# Changing a minibinder against a Sesamum gag domain protein

The target is a retrotransposon gag domain-containing protein from Sesamum, possibly a single domain of it.

Target sequence: MIFLKEFADKYTPPIFRNRKKVEFLELKQNELYVAEYELQFVQLTKYAPKEVSIDELRRDKFERGLRLKIREKIAIKPSSYGALMEVTLRAEETSLERSSTEAK

Starting binder: SEELEEELERELRRLERAIRSAANLILRFARFIQESVEEGDSPEDLEFYMESYRRIVPYMVRRAARMIRRARELEERAQ

Co-folded model of the target and the binder:
């Protein structure tokens, strides 16, 4: 049995939560599909309640992490997080369909 | 032709990876929900997580369906 593991287990909730908060603050879509980015985003918001305390903050954080190609396709800023997700998912699907067609 | 057969093989591998990725996301989210219930997260938080899931799944299914359609088209041309 590892001494460091026992020590870490004793202090895990604070250390774990702080690490997750940092992960949230640094989260970007990068190479993720929007669906994958959203699931990580949703999971990490649990550890950063102040950063998503109102819908506008949640929308702003999510949008700023989007790949520029997707963010540019959102012409009208949605008024709720749910609407933002719907538009973002559709924008990526349309882009993927267009790329497939042009490859022909 | 040989080019169409190679493209079909590439699209079939992409389809397999897409389905595997979708399955992995479902499993990770299921674990997240289980942990959230065990931690006593509020019904409002659980509803938020479920609404997110409800929105994501159809897009993942549509992406897979598009790839299946593409693979069928290539298969038809290669014959």
């Amino acid at each position: 049995m590892i001494f460091l593991k026992e020590f870490a287990d004793k202090y895990t909730p604070p250390i774990f939560r702080n690490r997750k908060k940092v992960e949230f603050l640094e989260l970007k879509q990068n190479e993720l599909y929007v669906a994958e980015y959203e699931l990580q985003f949703v999971q990490l918001t649990k550890y950063a309640p102040k950063e998503v305390s109102i819908d506008e903050l949640r929308r702003d954080k999510f949008e700023r992490g989007l790949r520029l190609k997707i963010r540019e396709k959102i012409a009208i800023k949605p008024s709720s997080y749910g609407a933002l997700m719907e538009v973002t998912l559709r924008a990526e699907e349309t882009s993927l369909e267009r790329s497939s067609t042009e490859a022909k | 032709s040989e080019e169409l057969e190679e493209e079909l093989e590439r699209e079939l591998r992409r389809l397999e990876r897409a389905i595997r990725s979708a399955a992995n996301l479902i499993l990770r989210f299921a674990r997240f929900i289980q942990e959230s219930v065990e931690e006593g997260d509020s019904p409002e938080d659980l509803e938020f997580y479920m609404e997110s899931y409800r929105r994501i799944v159809p897009y993942m299914v549509r992406r897979a369906a598009r790839m299946i359609r593409r693979a069928r088209e290539l298969e038809e041309r290669a014959q």

All structures and outcomes here are computed predictions, and none is a laboratory measurement.

## Round 1

What does p.Arg17Gln/p.Met60Ser, with one change in each helix, do to the starting binder?

Predicted affinity is higher, and this design becomes the current lead. Binder position 17 makes no lasting contact either way. Met60 rests against the target's Ala35, which the smaller Ser60 only grazes. Meanwhile, the binder's Leu25, Arg28 and Phe32 reach the target's Ala35, Leu39 and Val42, respectively, although binder Ile56 leaves Leu39. Removing bulk may let the first helix settle closer, but neither change is tested alone.

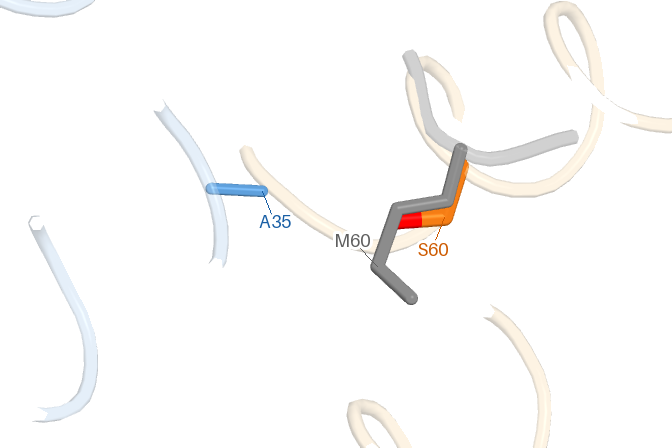
The p.Met60Ser change beside target Ala35, with the old side chain in gray, the new one in orange and the target residue in blue. Only one of the repeated predictions is pictured each time, with dashes for its possible hydrogen bonds; the text follows the consensus of the predictions, so the two can differ.

## Round 2

How does p.Tyr49Val/p.Arg70Asn, in the second helix, compare with the current lead?

Predicted binding is much weaker, so both changes are dropped. Tyr49 spans the target's Val42 and Lys46, whereas Val49 reaches only Val42. The binder's Phe32 also loses both residues. Position 70 gives up just a glancing contact with target Ser100, so the missing aromatic ring is the likelier cause.

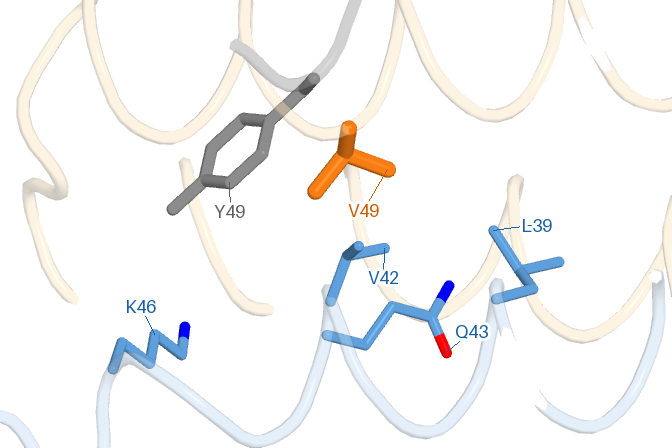
The p.Tyr49Val change with target Leu39, Val42, Gln43 and Lys46.

## Round 3

What follows from p.Ala78Leu, near the binder's C terminus?

The change is expected to enhance affinity and joins the current lead. Neither alanine nor leucine holds a contact with the target here, so the interface does not explain the gain.

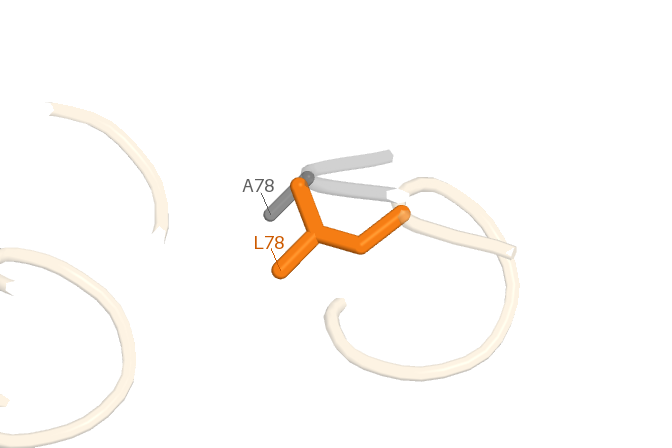
The p.Ala78Leu change, with no target residue close enough to draw.

## Round 4

What is the effect of p.Phe32Tyr, which adds a hydroxyl in the first helix?

Predicted affinity is far lower, and Phe32 stays. Its ring lies against the target's Val42, Gln43 and Lys46, while tyrosine keeps only Gln43. Lys46 also loses its hydrogen bond with binder Ser36 and its packing with binder Tyr49. The hydroxyl probably fits poorly here, displacing the ring and disturbing its neighbours.

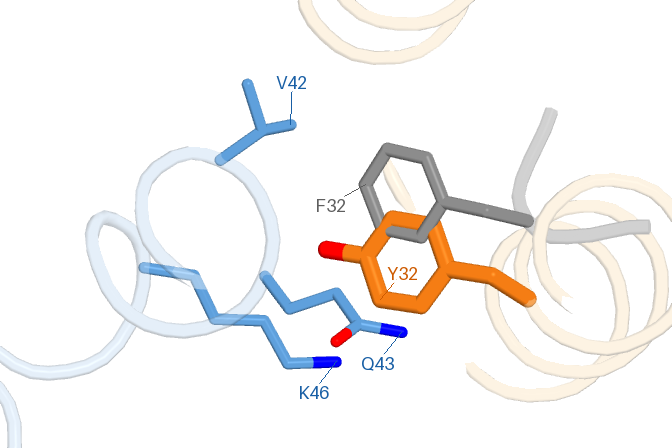
The p.Phe32Tyr change with target Val42, Gln43 and Lys46.

## Round 5

How does the binder respond to p.Phe29His, one helical turn earlier?

Predicted binding is weaker, and the change is discarded. Both rings touch the target's Leu39, so no lost contact accounts for the result. Histidine is smaller and more polar, which plausibly makes it a poorer partner for leucine.

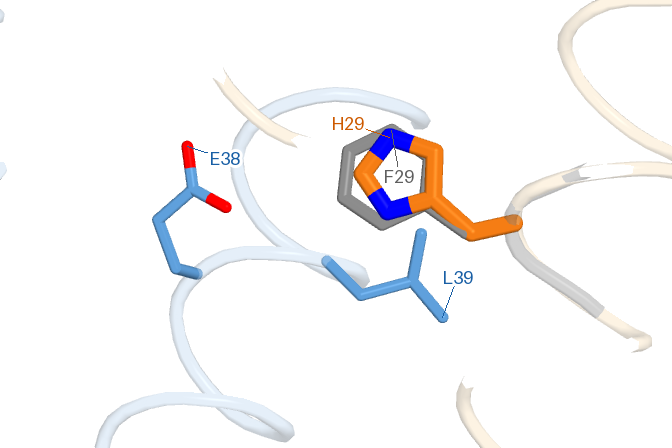
The p.Phe29His change with target Glu38 and Leu39.

## Round 6

What comes of p.Asp41Glu/p.Tyr53Phe, in the binder's loop and second helix?

The pair is expected to reduce affinity and is not kept. Glu41 preserves the salt bridge from Asp41 to the target's Lys46, and neither ring at binder position 53 steadily engages the target. The contacts leave the loss unexplained, and either change could be responsible.

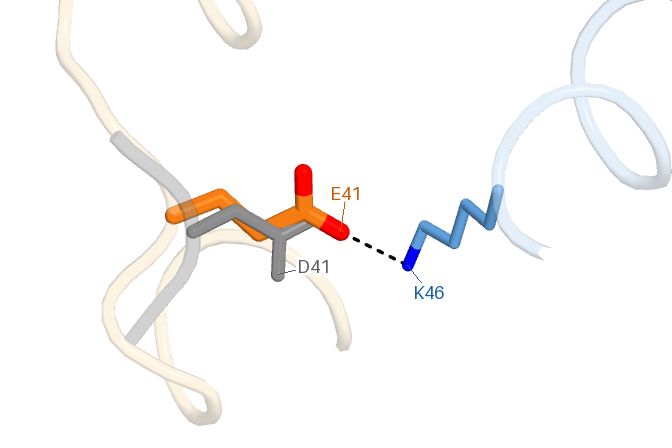
The p.Asp41Glu change with target Lys46.

## Round 7

What happens with p.Arg55Tyr, which exchanges a charge for a ring in the second helix?

Predicted binding is far weaker, so Arg55 remains. Arginine forms a salt bridge with the target's Glu38 while lying along Met85. Tyrosine touches the target's Gly82, Met85 and Glu86 but cannot supply the charge. The broader packing apparently fails to make up for the lost ion pair.

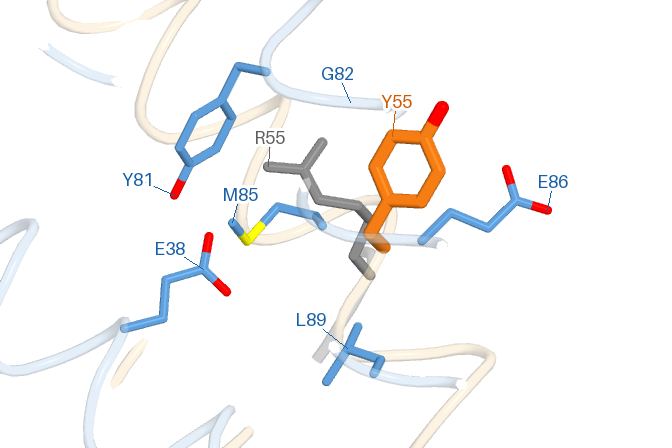
The p.Arg55Tyr change with target Glu38, Gly82, Met85 and Glu86.

## Round 8

How does p.Arg28Phe, a charge-to-ring exchange in the first helix, fare?

Predicted affinity is about the same, and the current lead stands. Arg28 pairs with the target's Glu36 and leans on Leu39, whereas Phe28 merely brushes Leu39. The binder's Arg63 takes over the salt bridge to Glu36, which may explain why this arginine is dispensable.

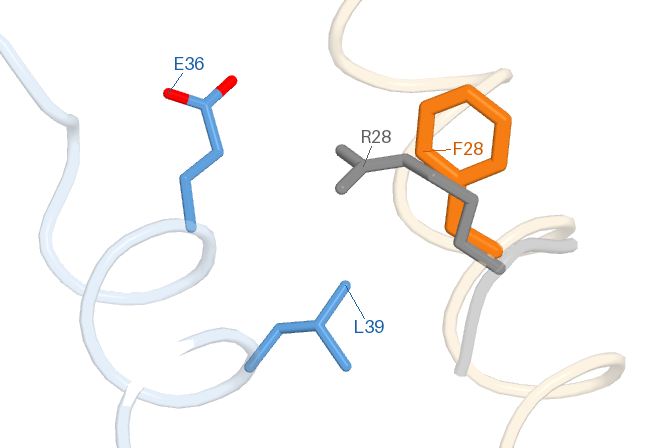
The p.Arg28Phe change with target Glu36 and Leu39.

## Round 9

What does p.Arg28Pro do at the same position?

Predicted affinity is lower, and proline is set aside. Pro28 keeps neither target Glu36 nor Leu39, and nearby packing rearranges, with binder Phe29 replacing Phe32 against target Val42. Since phenylalanine is tolerated, losing the arginine is unlikely to be the whole cause. Proline lacks a backbone amide hydrogen and may distort the helix, and this time no replacement salt bridge appears.

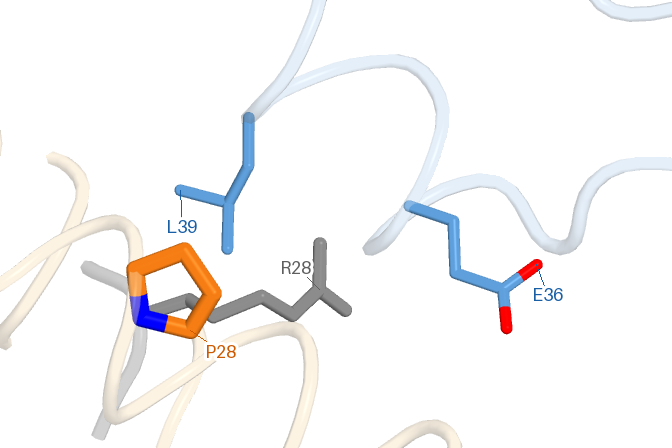
The p.Arg28Pro change with target Glu36 and Leu39.

## Round 10

What is the result of p.Arg77Trp, near the end of the second helix?

Predicted binding is essentially unchanged, and the current lead keeps Arg77. Neither side chain makes steady contact with the target, consistent with a position outside the interface.

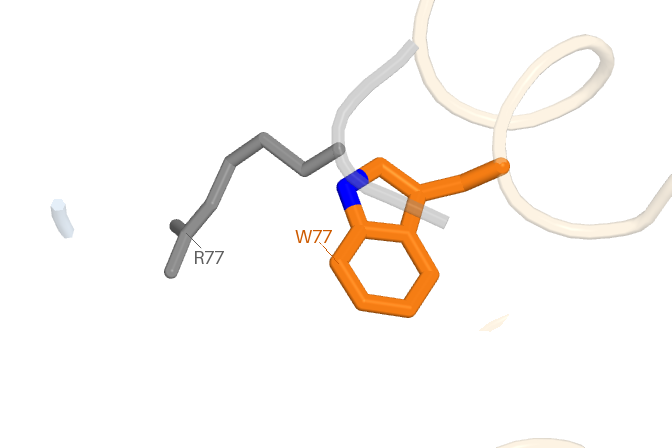
The p.Arg77Trp change, with the old binder laid onto the new pose and no target residue close enough to draw.

## Round 11

How does p.Leu25Ile, which moves a side-chain branch in the first helix, compare?

No appreciable difference in affinity is expected, so Leu25 stays. Both isomers sit against the target's Ala35, Glu36 and Leu39. The salt bridge to Glu36 passes from binder Arg28 to Arg63 amid other small adjustments. Either aliphatic shape seems to suit this spot.

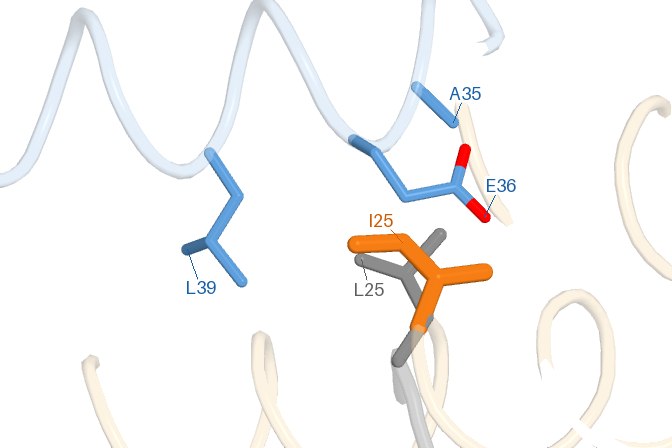
The p.Leu25Ile change with target Ala35, Glu36 and Leu39.

## Round 12

What follows from p.Tyr59His/p.Arg63Tyr, one turn apart in the second helix?

Predicted affinity holds about level, and the pair is not adopted. His59 retains the contacts of Tyr59 with the target's Leu89 and Glu93. Position 63 trades target Tyr33 for Leu96. This edge of the interface looks adaptable, although opposing effects could be cancelling.

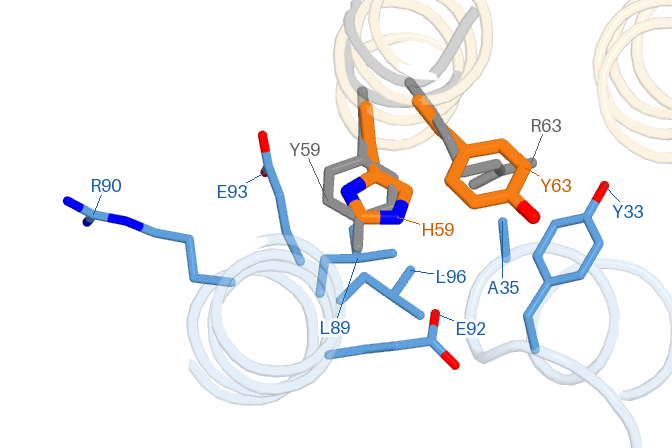
The p.Tyr59His/p.Arg63Tyr changes with target Tyr33, Leu89, Glu93 and Leu96.

## Round 13

What does p.Asp41Leu/p.Phe48Gln do in the loop and early second helix?

Predicted binding is much weaker, and both changes are discarded. In the current lead, Asp41 pairs with the target's Lys46, and Phe48 nestles among the target's Val42, Arg58 and Tyr81. The variant cannot be placed reliably on the target, so its contacts are unknown. Losing the charge, the ring or both could be responsible.

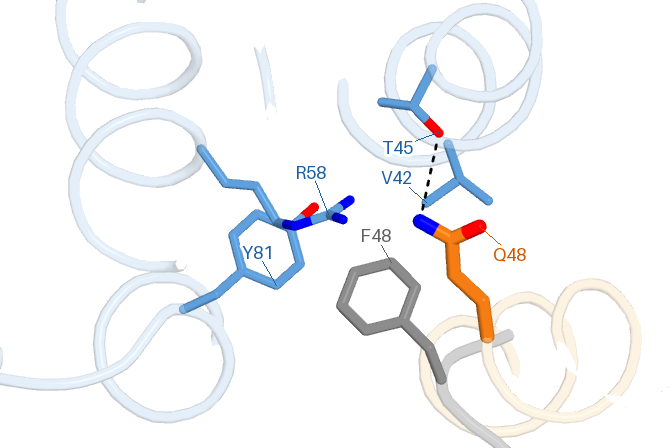
The p.Phe48Gln change with target Val42, Thr45, Arg58 and Tyr81.

## Round 14

What comes of p.Phe48Tyr/p.Ile56Phe, both in the second helix?

The pair is expected to enhance affinity, and the design becomes the current lead. Tyr48 keeps the ring's packing with the target's Val42, Arg58 and Tyr81 and adds hydrogen bonds to Thr45 and Arg58. Unlike at binder position 32, a hydroxyl here finds polar partners. Ile56 touches the target's Ala35 and Glu38, while the larger Phe56 covers Ala35, Glu36 and Leu39.

The binder also shifts. Its Tyr53 reaches target Leu39 and its Ser52 reaches Val42, while its Leu25 leaves Ala35 and Leu39 and its Arg28 releases Glu36. Both changes plausibly help, but their contributions cannot be separated.

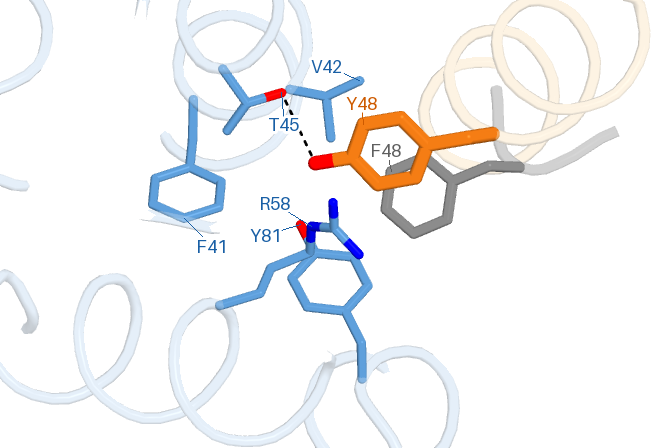
The p.Phe48Tyr change with target Val42, Thr45, Arg58 and Tyr81.

## Round 15

How does p.Ser21Asn/p.Phe56Arg, with one change in each helix, fare?

Predicted affinity is far lower, and neither change is kept. Ser21 only skims the target's Glu36, whereas Phe56 covers the patch around Ala35 and Leu39. No dependable binding arrangement emerges for the variant. Placing a charge on that largely nonpolar patch is the likelier problem, despite the acidic residues nearby, though Asn21 may contribute.

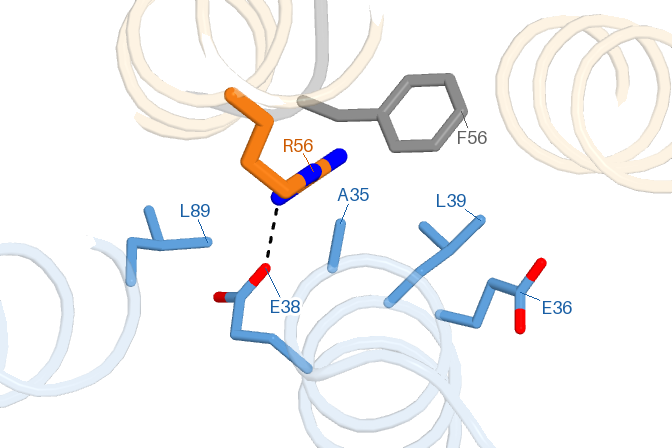
The p.Phe56Arg change with target Ala35, Glu36, Glu38 and Leu39.

## Round 16

What is the effect of p.Phe29Trp/p.Glu38Arg, both in the binder's first helix?

Predicted binding is weaker, so the current lead stands. Phe29 rests on the target's Leu39 and Gln43. Trp29 instead touches the target's Glu38, Leu39 and Val42 and hydrogen-bonds to the backbone of Ala35. The binder shifts, costing its Tyr48 the contact with target Val42 and the bond to Thr45, and its Tyr49 the contact with Lys46.

The larger ring may gain contacts at its neighbours' expense. Binder position 38 has no lasting target contact either way, but an effect of its charge reversal cannot be excluded.

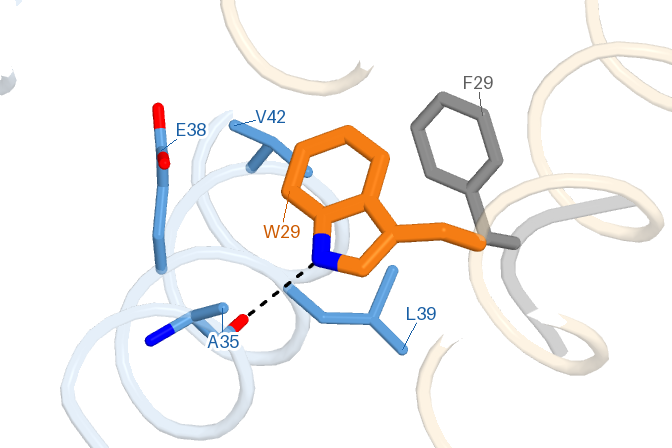
The p.Phe29Trp change with target Ala35, Glu38, Leu39 and Val42, with the old binder laid onto the new pose.

## The best design and what the target favors

The best design comes from round 14 and carries p.Arg17Gln/p.Phe48Tyr/p.Ile56Phe/p.Met60Ser/p.Ala78Leu. Its predicted affinity is much higher than that of the starting binder, and its interface is modelled with confidence.

Final binder: SEELEEELERELRRLEQAIRSAANLILRFARFIQESVEEGDSPEDLEYYMESYRRFVPYSVRRAARMIRRARELEERLQ

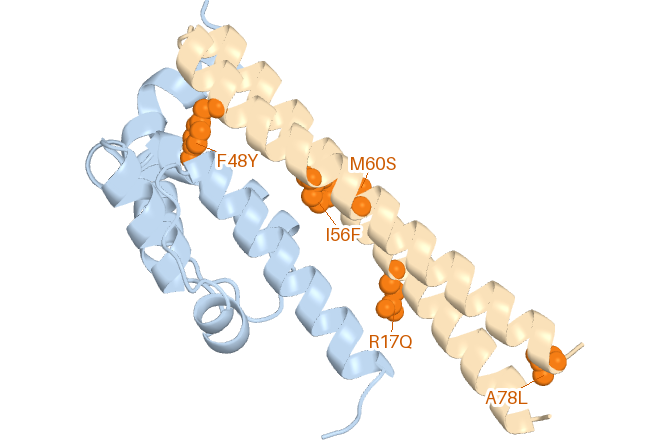
The final complex, with the target in pale blue, the binder in pale orange and side chains that differ from the start as orange spheres.

The predictions favor aromatic packing along the target helix that runs through Ala35, Leu39, Val42, Gln43 and Lys46. Phenylalanine suits binder positions 29, 32 and 56, and tyrosine suits 49. At binder position 48, they favor a tyrosine that both packs and hydrogen-bonds to the target's Thr45 and Arg58. The support for positions 48, 49 and 56, and for a small residue at 60, comes from paired changes.

Around these rings, the predictions favor a positive charge at binder position 55, facing target Glu38. The best design also surrounds target Lys46 with binder Ser36, Glu39 and Asp41. There is more freedom at binder positions 25, 28 and 77, and apparently at 59 and 63. Leucine is favored at 78 for reasons the contacts do not reveal.

The predictions argue against proline at binder position 28, histidine at 29, and tyrosine at 32 or 55. Less directly, they also disfavor tryptophan at 29 and replacing the rings at 48, 49 or 56 with polar, small or charged side chains.